User: What is the target, and where does the binder sit?

Model: The target is a leucine-rich repeat domain-containing protein from Treponema sp., possibly a single domain of it. The binder, a nanobody, is modelled against a strand near the N-terminus and the neighboring loops. All structures and binding effects here come from computation, not measurement.

User: Here is the target sequence: ISVLGNEELPVNHLEFIRCPKLEDLEEFPSKFPNLTYLKFDHCKNIKDYSPLAKLKNLEELHIFESAPIADFSFLREMEKLSSVRIFKTKVIASDTTILDEIPAKVELCLTD

And the starting nanobody, numbered sequentially along its chain: EVQLVESGGGLVQAGGSLRLSCVASGIIIEEHLMAWYRQPPGNERDWVATIKGGILAYADSVKGRFTVSRDNAKNTLYLQMNSLEPEDTATYYCWDENNKIWGQGTLVTVSS

A model of the two together, with the target as the first chain:
Amino acid sequence: ISVLGNEELPVNHLEFIRCPKLEDLEEFPSKFPNLTYLKFDHCKNIKDYSPLAKLKNLEELHIFESAPIADFSFLREMEKLSSVRIFKTKVIASDTTILDEIPAKVELCLTD
Amino acid sequence: EVQLVESGGGLVQAGGSLRLSCVASGIIIEEHLMAWYRQPPGNERDWVATIKGGILAYADSVKGRFTVSRDNAKNTLYLQMNSLEPEDTATYYCWDENNKIWGQGTLVTVSS
Repeated sequence: ISVLGNEELPVNHLEFIRCPKLEDLEEFPSKFPNLTYLKFDHCKNIKDYSPLAKLKNLEELHIFESAPIADFSFLREMEKLSSVRIFKTKVIASDTTILDEIPAKVELCLTD
Repeated sequence: EVQLVESGGGLVQAGGSLRLSCVASGIIIEEHLMAWYRQPPGNERDWVATIKGGILAYADSVKGRFTVSRDNAKNTLYLQMNSLEPEDTATYYCWDENNKIWGQGTLVTVSS
């Protein structure tokens, strides 16, 4: 995360592409409080997506070919979220009813 | 000697596209934090996009329209600019954060 170097930049749109070293998202809300767009692509080692719940300004979340999703409850707290795209990413969550209940447009392409 | 040489600017109609290139010598851009900045006429230089490894970050004003990338074999940084607006008119600069070096810039003019 600190690899961006300059914390003064107004980062609203952030993408991680083929970042196997990315495992822990706990610092994301404090490092990127103004994010509106976040994408993970081939980020296979993310341990827990729940810290994303604190990104209160996020409008778009894209999870593409990345670590499995074990729980969707973090989406309930993301009030500005308008689009969620989960493509080619394993969903091991037992409860997916949240995806039908949030106002965001949800696009899923599940792989088992 | 470190040099960054931008090219690809020009006159384009609103809604059009351009791809800017920044050819680097004296460094290996894959190992560096590289960025695009732009300076609108009569204004200060503004951050546009950053790339380091697999991490891409964008300013809010260009998200969804601009894509930063690189070709490591050609040691070249790119900025793909789509859906151009007159407000995108500026001189675009390549920046090497590690060495604090600017390119000479390439002018983009977007007409309505």

In the first round, what does Gly54→Gln do? This CDR2 glycine forms a backbone hydrogen bond with target Ile17.

Model: Predicted affinity decreases sharply, and the binder has no reliable placement. Gly54, Leu56 and Tyr58 pair backbone to backbone with the target strand, an arrangement that may need glycine's small size or flexibility here.

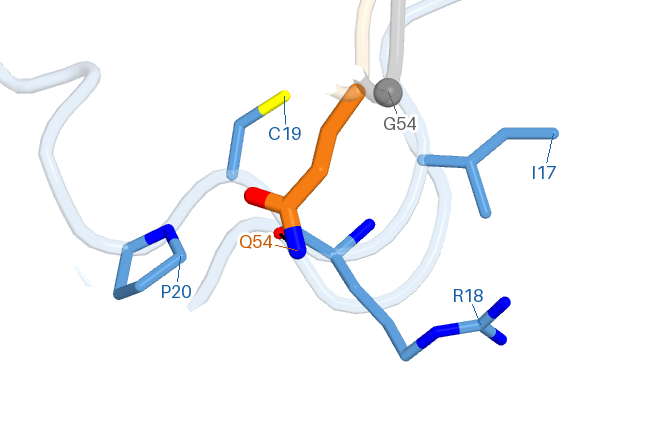
Gly54→Gln near target Ile17, Arg18, Cys19 and Pro20, with the old side chain gray, the new one orange and target residues blue. The close-ups each come from a single predicted structure, whose polar contacts are dashed; some don't hold up in repeat predictions, and the text doesn't count them.

User: Tyr58 in CDR2 rests against target His13 and bonds to its backbone. What about Tyr58→Asn?

Model: Predicted affinity is about the same, so Tyr58 stays. Asparagine keeps both interactions and adds a backbone bond to target Asn12, suggesting that a ring is not essential.

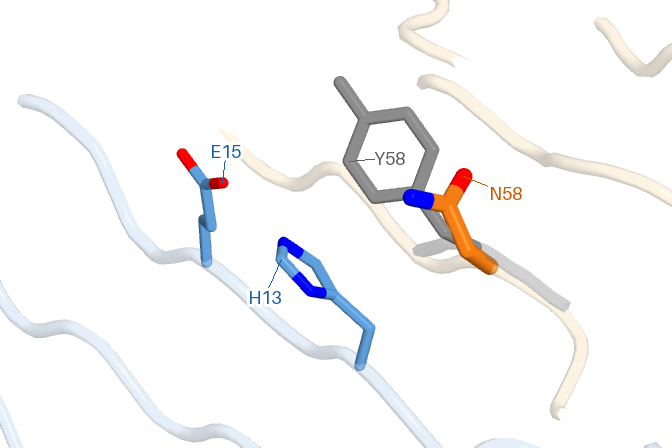
Tyr58→Asn beside target His13 and Glu15.

User: And Leu56→Tyr? The leucine lies against target Glu15 and shares a backbone bond with it.

Model: Predicted affinity increases, and Tyr56 is carried forward. The backbone bond remains while the side chain now meets target Ile17, probably a better partner for a nonpolar surface than charged Glu15. Binder Ile55 loses contact with target Leu4.

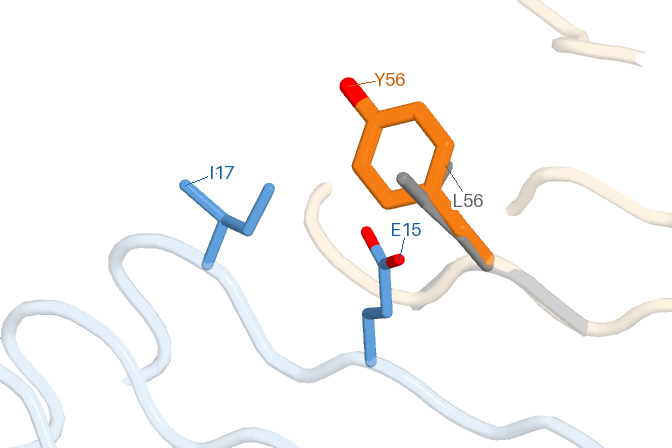
Leu56→Tyr with target Glu15 and Ile17.

User: What if Tyr58→Phe removes the hydroxyl from the residue facing target His13?

Model: Predicted affinity decreases relative to the best design so far. Phenylalanine keeps the same contacts, so they don't explain the loss. Since asparagine is tolerated, a polar group may matter here.

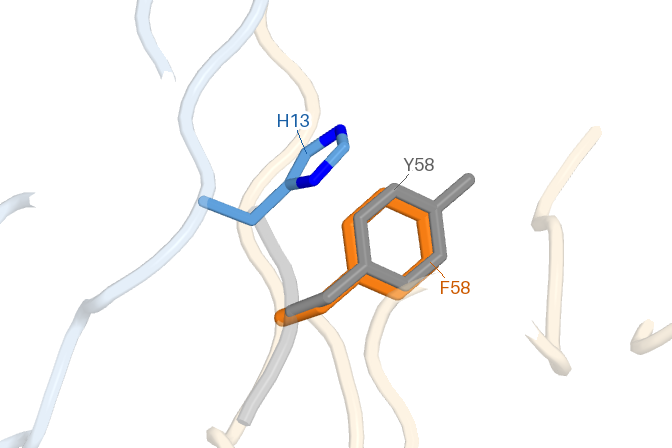
Tyr58→Phe beside target His13.

User: Ala59 in CDR2 only grazes target Pro10 and Asn12. How does Ala59→Phe fare?

Model: There is little change in predicted affinity, and Ala59 stays. The ring settles against Pro10, so there seems to be room, but filling it brings no clear gain.

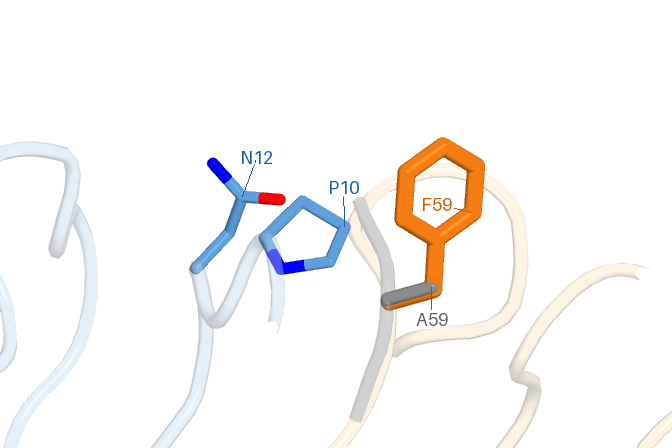
Ala59→Phe with target Pro10 and Asn12.

User: Lys52→Glu reverses a CDR2 charge, where the lysine now just brushes target Val3. What follows?

Model: An increase in predicted affinity, so Glu52 joins Tyr56. Glutamate contacts target Leu4 and hydrogen-bonds to its backbone, and binder Ile55 regains its Leu4 contact. A closer fit to this loop probably helps, although binder Glu97 now sits near the like-charged target Glu7.

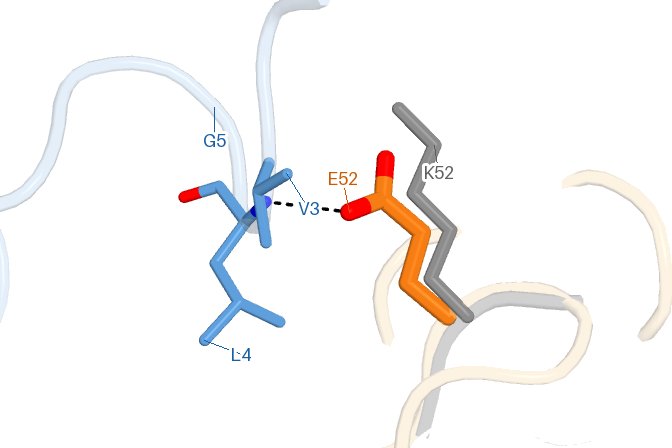
Lys52→Glu with target Val3, Leu4 and Gly5.

User: Thr50, also in CDR2, leans on target Leu4. What does Thr50→Arg do?

Model: It causes a large decrease in predicted affinity. Arginine bonds to the backbone of target Val3 and touches Leu9, but binder Glu52 loses both Leu4 interactions and binder Ala57 loses target Val11. The long, charged side chain probably disrupts its neighbors' fit.

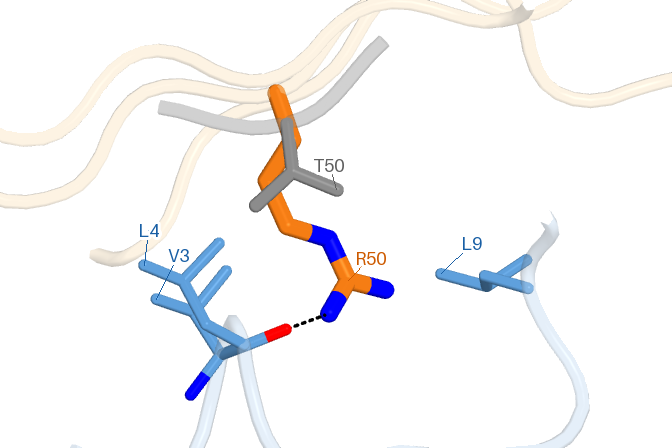
Thr50→Arg with target Val3, Leu4 and Leu9.

User: What about Glu97→His in CDR3, where the glutamate lies close to target Glu7?

Model: Predicted affinity decreases, so Glu97 stays. Histidine removes the like-charge pairing but makes only faint contact with target Gly5 and Asn6. The contacts give no clear reason for the decline.

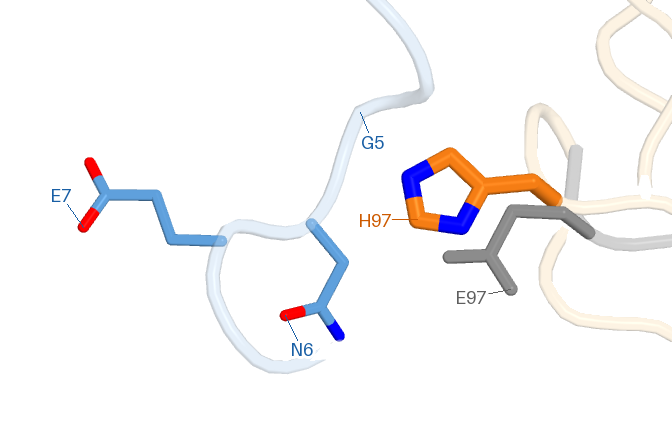
Glu97→His with target Gly5, Asn6 and Glu7.

User: Ile55 in CDR2 nestles against target Val3, Leu4 and Phe16. How does Ile55→Tyr compare?

Model: Predicted affinity decreases steeply, and the complex cannot be modelled with confidence. This hydrophobic patch probably suits a compact aliphatic side chain better than a long ring with a polar tip.

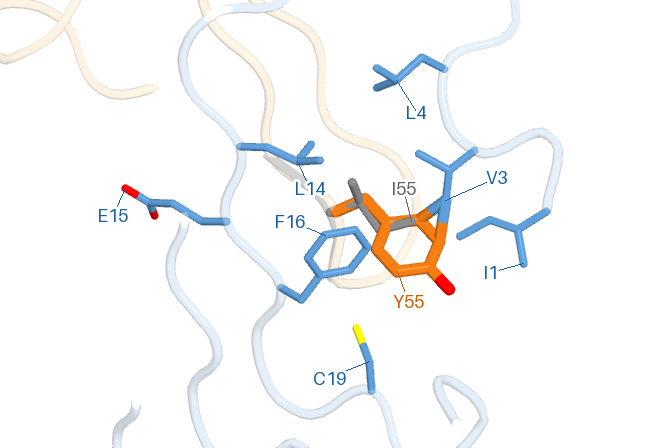
Ile55→Tyr among target residues including Val3, Leu4 and Phe16.

User: And Glu52→Tyr, replacing the glutamate that touches target Leu4 and bonds to its backbone?

Model: The decrease in predicted affinity is large, with no dependable binding arrangement. A rigid ring may not fit where flexible lysine and glutamate both can.

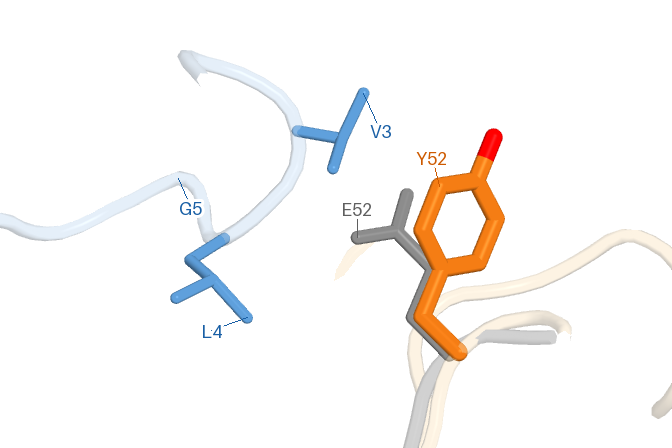
Glu52→Tyr with target Val3, Leu4 and Gly5.

User: What happens with Gly54→Val, at the backbone bond to target Ile17?

Model: Predicted affinity decreases greatly, and the binder's position becomes uncertain. Polar glutamine and nonpolar valine have the same effect, suggesting a problem of space or backbone shape.

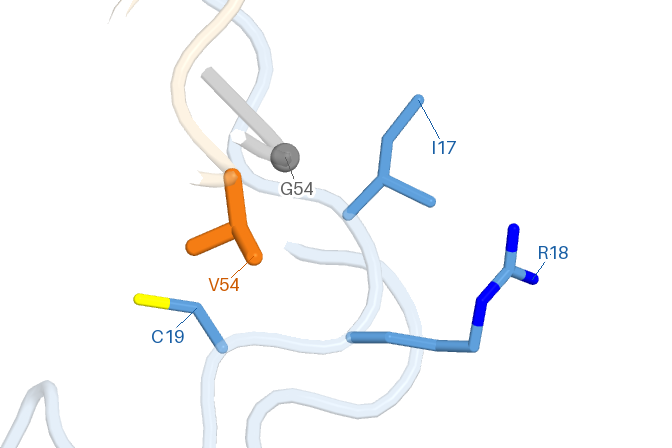
Gly54→Val near target Ile17, Arg18 and Cys19.

User: How about Ala59→Asn, at the light contact with target Pro10 and Asn12?

Model: This mutation decreases predicted affinity. Asparagine still only skims those residues, and binder Glu97 is no longer close to target Glu7. Neither explains the loss, though alanine and phenylalanine faring better hints at a nonpolar preference.

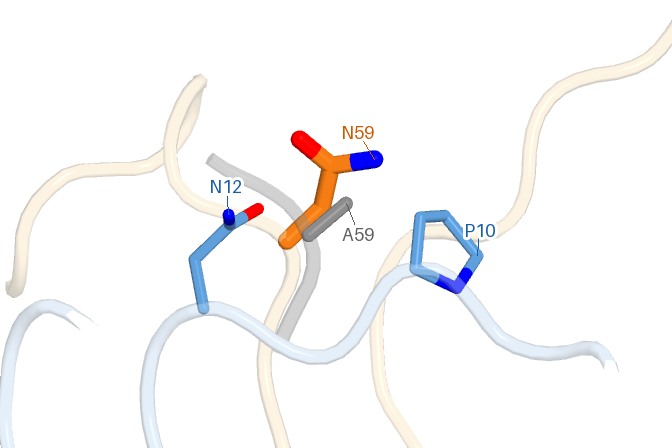
Ala59→Asn with target Pro10 and Asn12.

User: Tyr56 touches target Ile17 and bonds to the Glu15 backbone. What does Tyr56→Leu do with Glu52 present?

Model: Predicted affinity decreases, so Tyr56 stays. Leucine keeps the backbone bond but lies against Glu15 again, supporting the idea that reaching Ile17 is tyrosine's advantage.

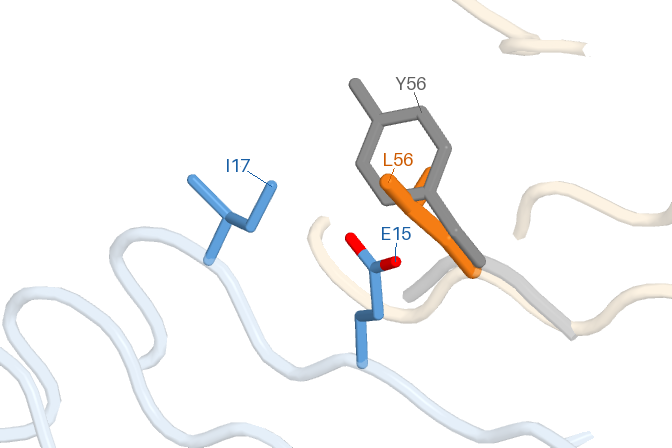
Tyr56→Leu with target Glu15 and Ile17.

User: Tyr58 now has backbone bonds to target Asn12 and His13, and still rests on His13. What about Tyr58→Val?

Model: A sharp decrease in predicted affinity follows, with no trustworthy model of the complex. Valine lacks the polar group of tyrosine and asparagine, and its branching near the backbone may explain why it fares worse than phenylalanine.

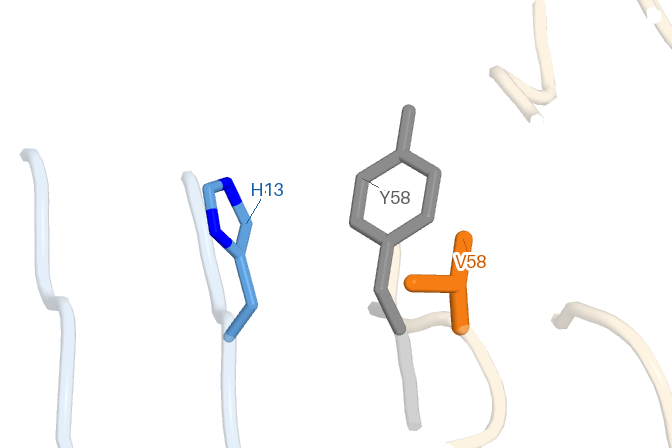
Tyr58→Val beside target His13.

User: Leu33 in CDR1 contacts target Leu4. What is the effect of Leu33→Ser?

Model: Predicted affinity increases, and Ser33 joins the best design so far. Serine gives up Leu4 and only brushes target Glu7, while binder Glu52 loses its hydrogen bond to Leu4, so that bond appears dispensable. The contacts don't explain the gain, though a smaller residue might ease crowding.

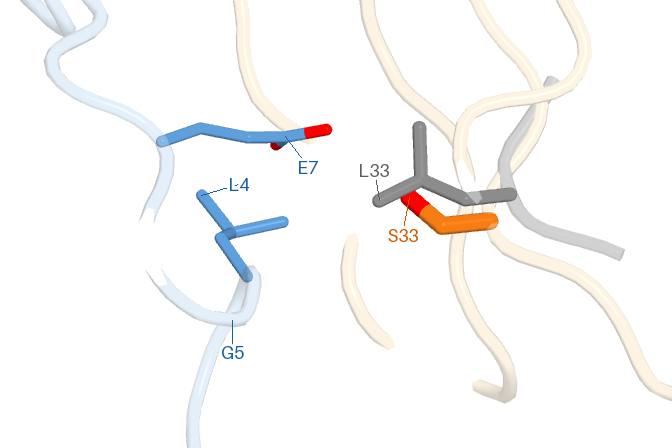
Leu33→Ser with target Leu4, Gly5 and Glu7.

User: And Glu31→Asp, at a CDR1 position with no lasting target contact?

Model: Predicted affinity holds roughly level, and Glu31 stays. Aspartate makes no lasting contact either, which probably explains the tolerance. Binder Thr50 loses its contact with target Leu4 at no evident cost.

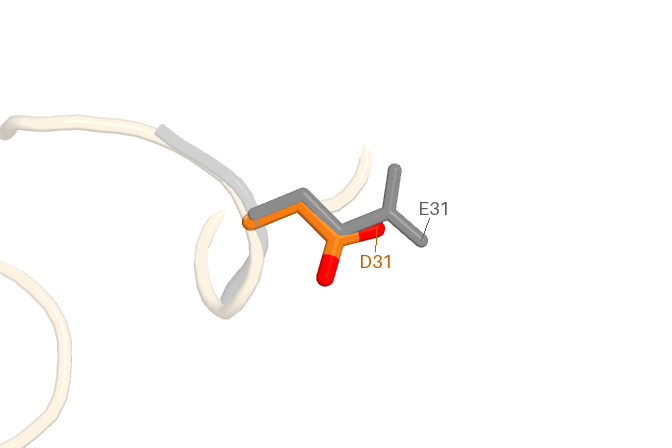
Glu31→Asp, with no target residue close enough to draw.

User: Met34 in CDR1 also lacks a stable target contact. What does Met34→Ile do?

Model: It leaves predicted affinity essentially unchanged, so Met34 stays. Isoleucine also remains off the interface, probably a conservative swap within the fold. Binder Thr50 again slips away from target Leu4.

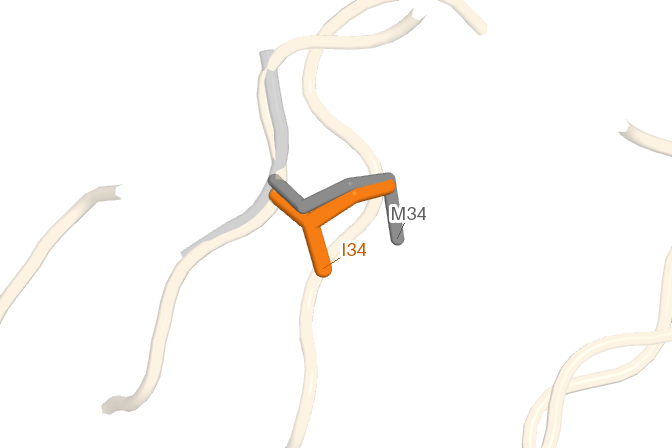
Met34→Ile, with no target residue close enough to draw.

User: With Ser33 in place, what does Thr50→Arg do at the threonine touching target Leu4?

Model: Predicted affinity again decreases sharply. Arginine lies against target Val3 and Leu9 instead of Leu4. Because the previous two rounds lose the Leu4 contact without penalty, arginine's bulk or charge is the likelier cause.

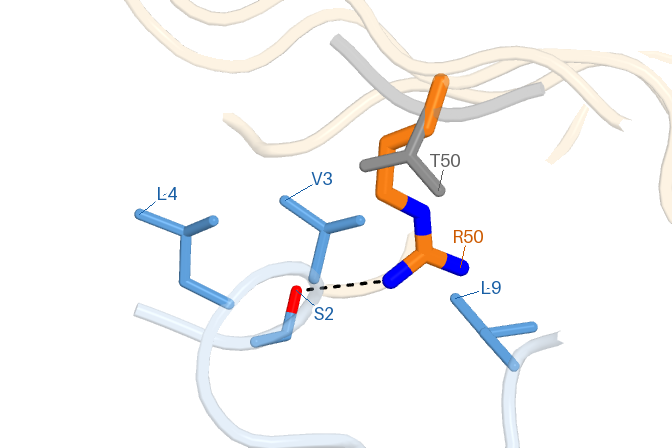
Thr50→Arg with target Ser2, Val3, Leu4 and Leu9.

User: Which design is best overall?

Model: The one carrying Leu33→Ser/Lys52→Glu/Leu56→Tyr. It has a confidently modelled interface and a large increase in predicted affinity over the start.

Its sequence is: EVQLVESGGGLVQAGGSLRLSCVASGIIIEEHSMAWYRQPPGNERDWVATIEGGIYAYADSVKGRFTVSRDNAKNTLYLQMNSLEPEDTATYYCWDENNKIWGQGTLVTVSS

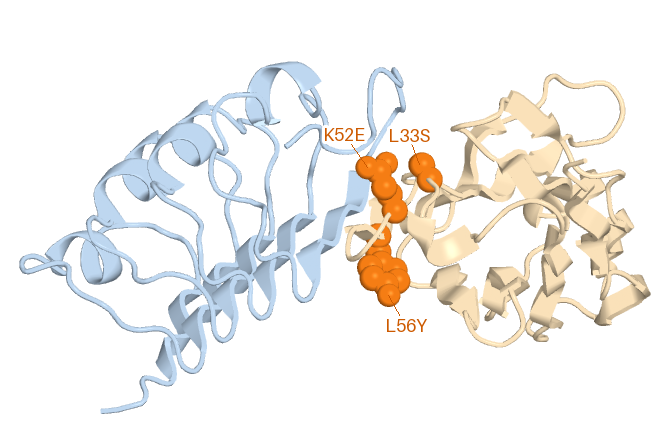
The final complex, with the target pale blue, the binder pale orange and side chains that differ from the start as orange spheres.

User: What does this target want from a binder?

Model: The predictions favor a CDR2 that pairs with the target strand through its backbone: Gly54 with target Ile17, Tyr56 with Glu15, and Tyr58 with Asn12 and His13. They favor glycine at 54, a tyrosine at 56 that reaches Ile17, and tyrosine or asparagine at 58.

At the target's hydrophobic patch of Val3, Leu4 and Phe16, they favor the binder's aliphatic Ile55, with compact Thr50 and flexible Glu52 against Leu4 and a small serine at 33. Binder Trp47 covers target Leu9, Pro10 and Val11, binder Ala57 meets Val11, and framework Asp60 and Lys63 hydrogen-bond to target Asn12, with Lys63 also reaching Thr36. Those four binder positions are never varied, so their preferences are unknown.

The largest predicted losses argue against glutamine or valine at 54, arginine at 50, tyrosine at 52 or 55, and valine at 58. Leucine at 56, phenylalanine at 58, asparagine at 59 and histidine at 97 are also disfavored, though less strongly.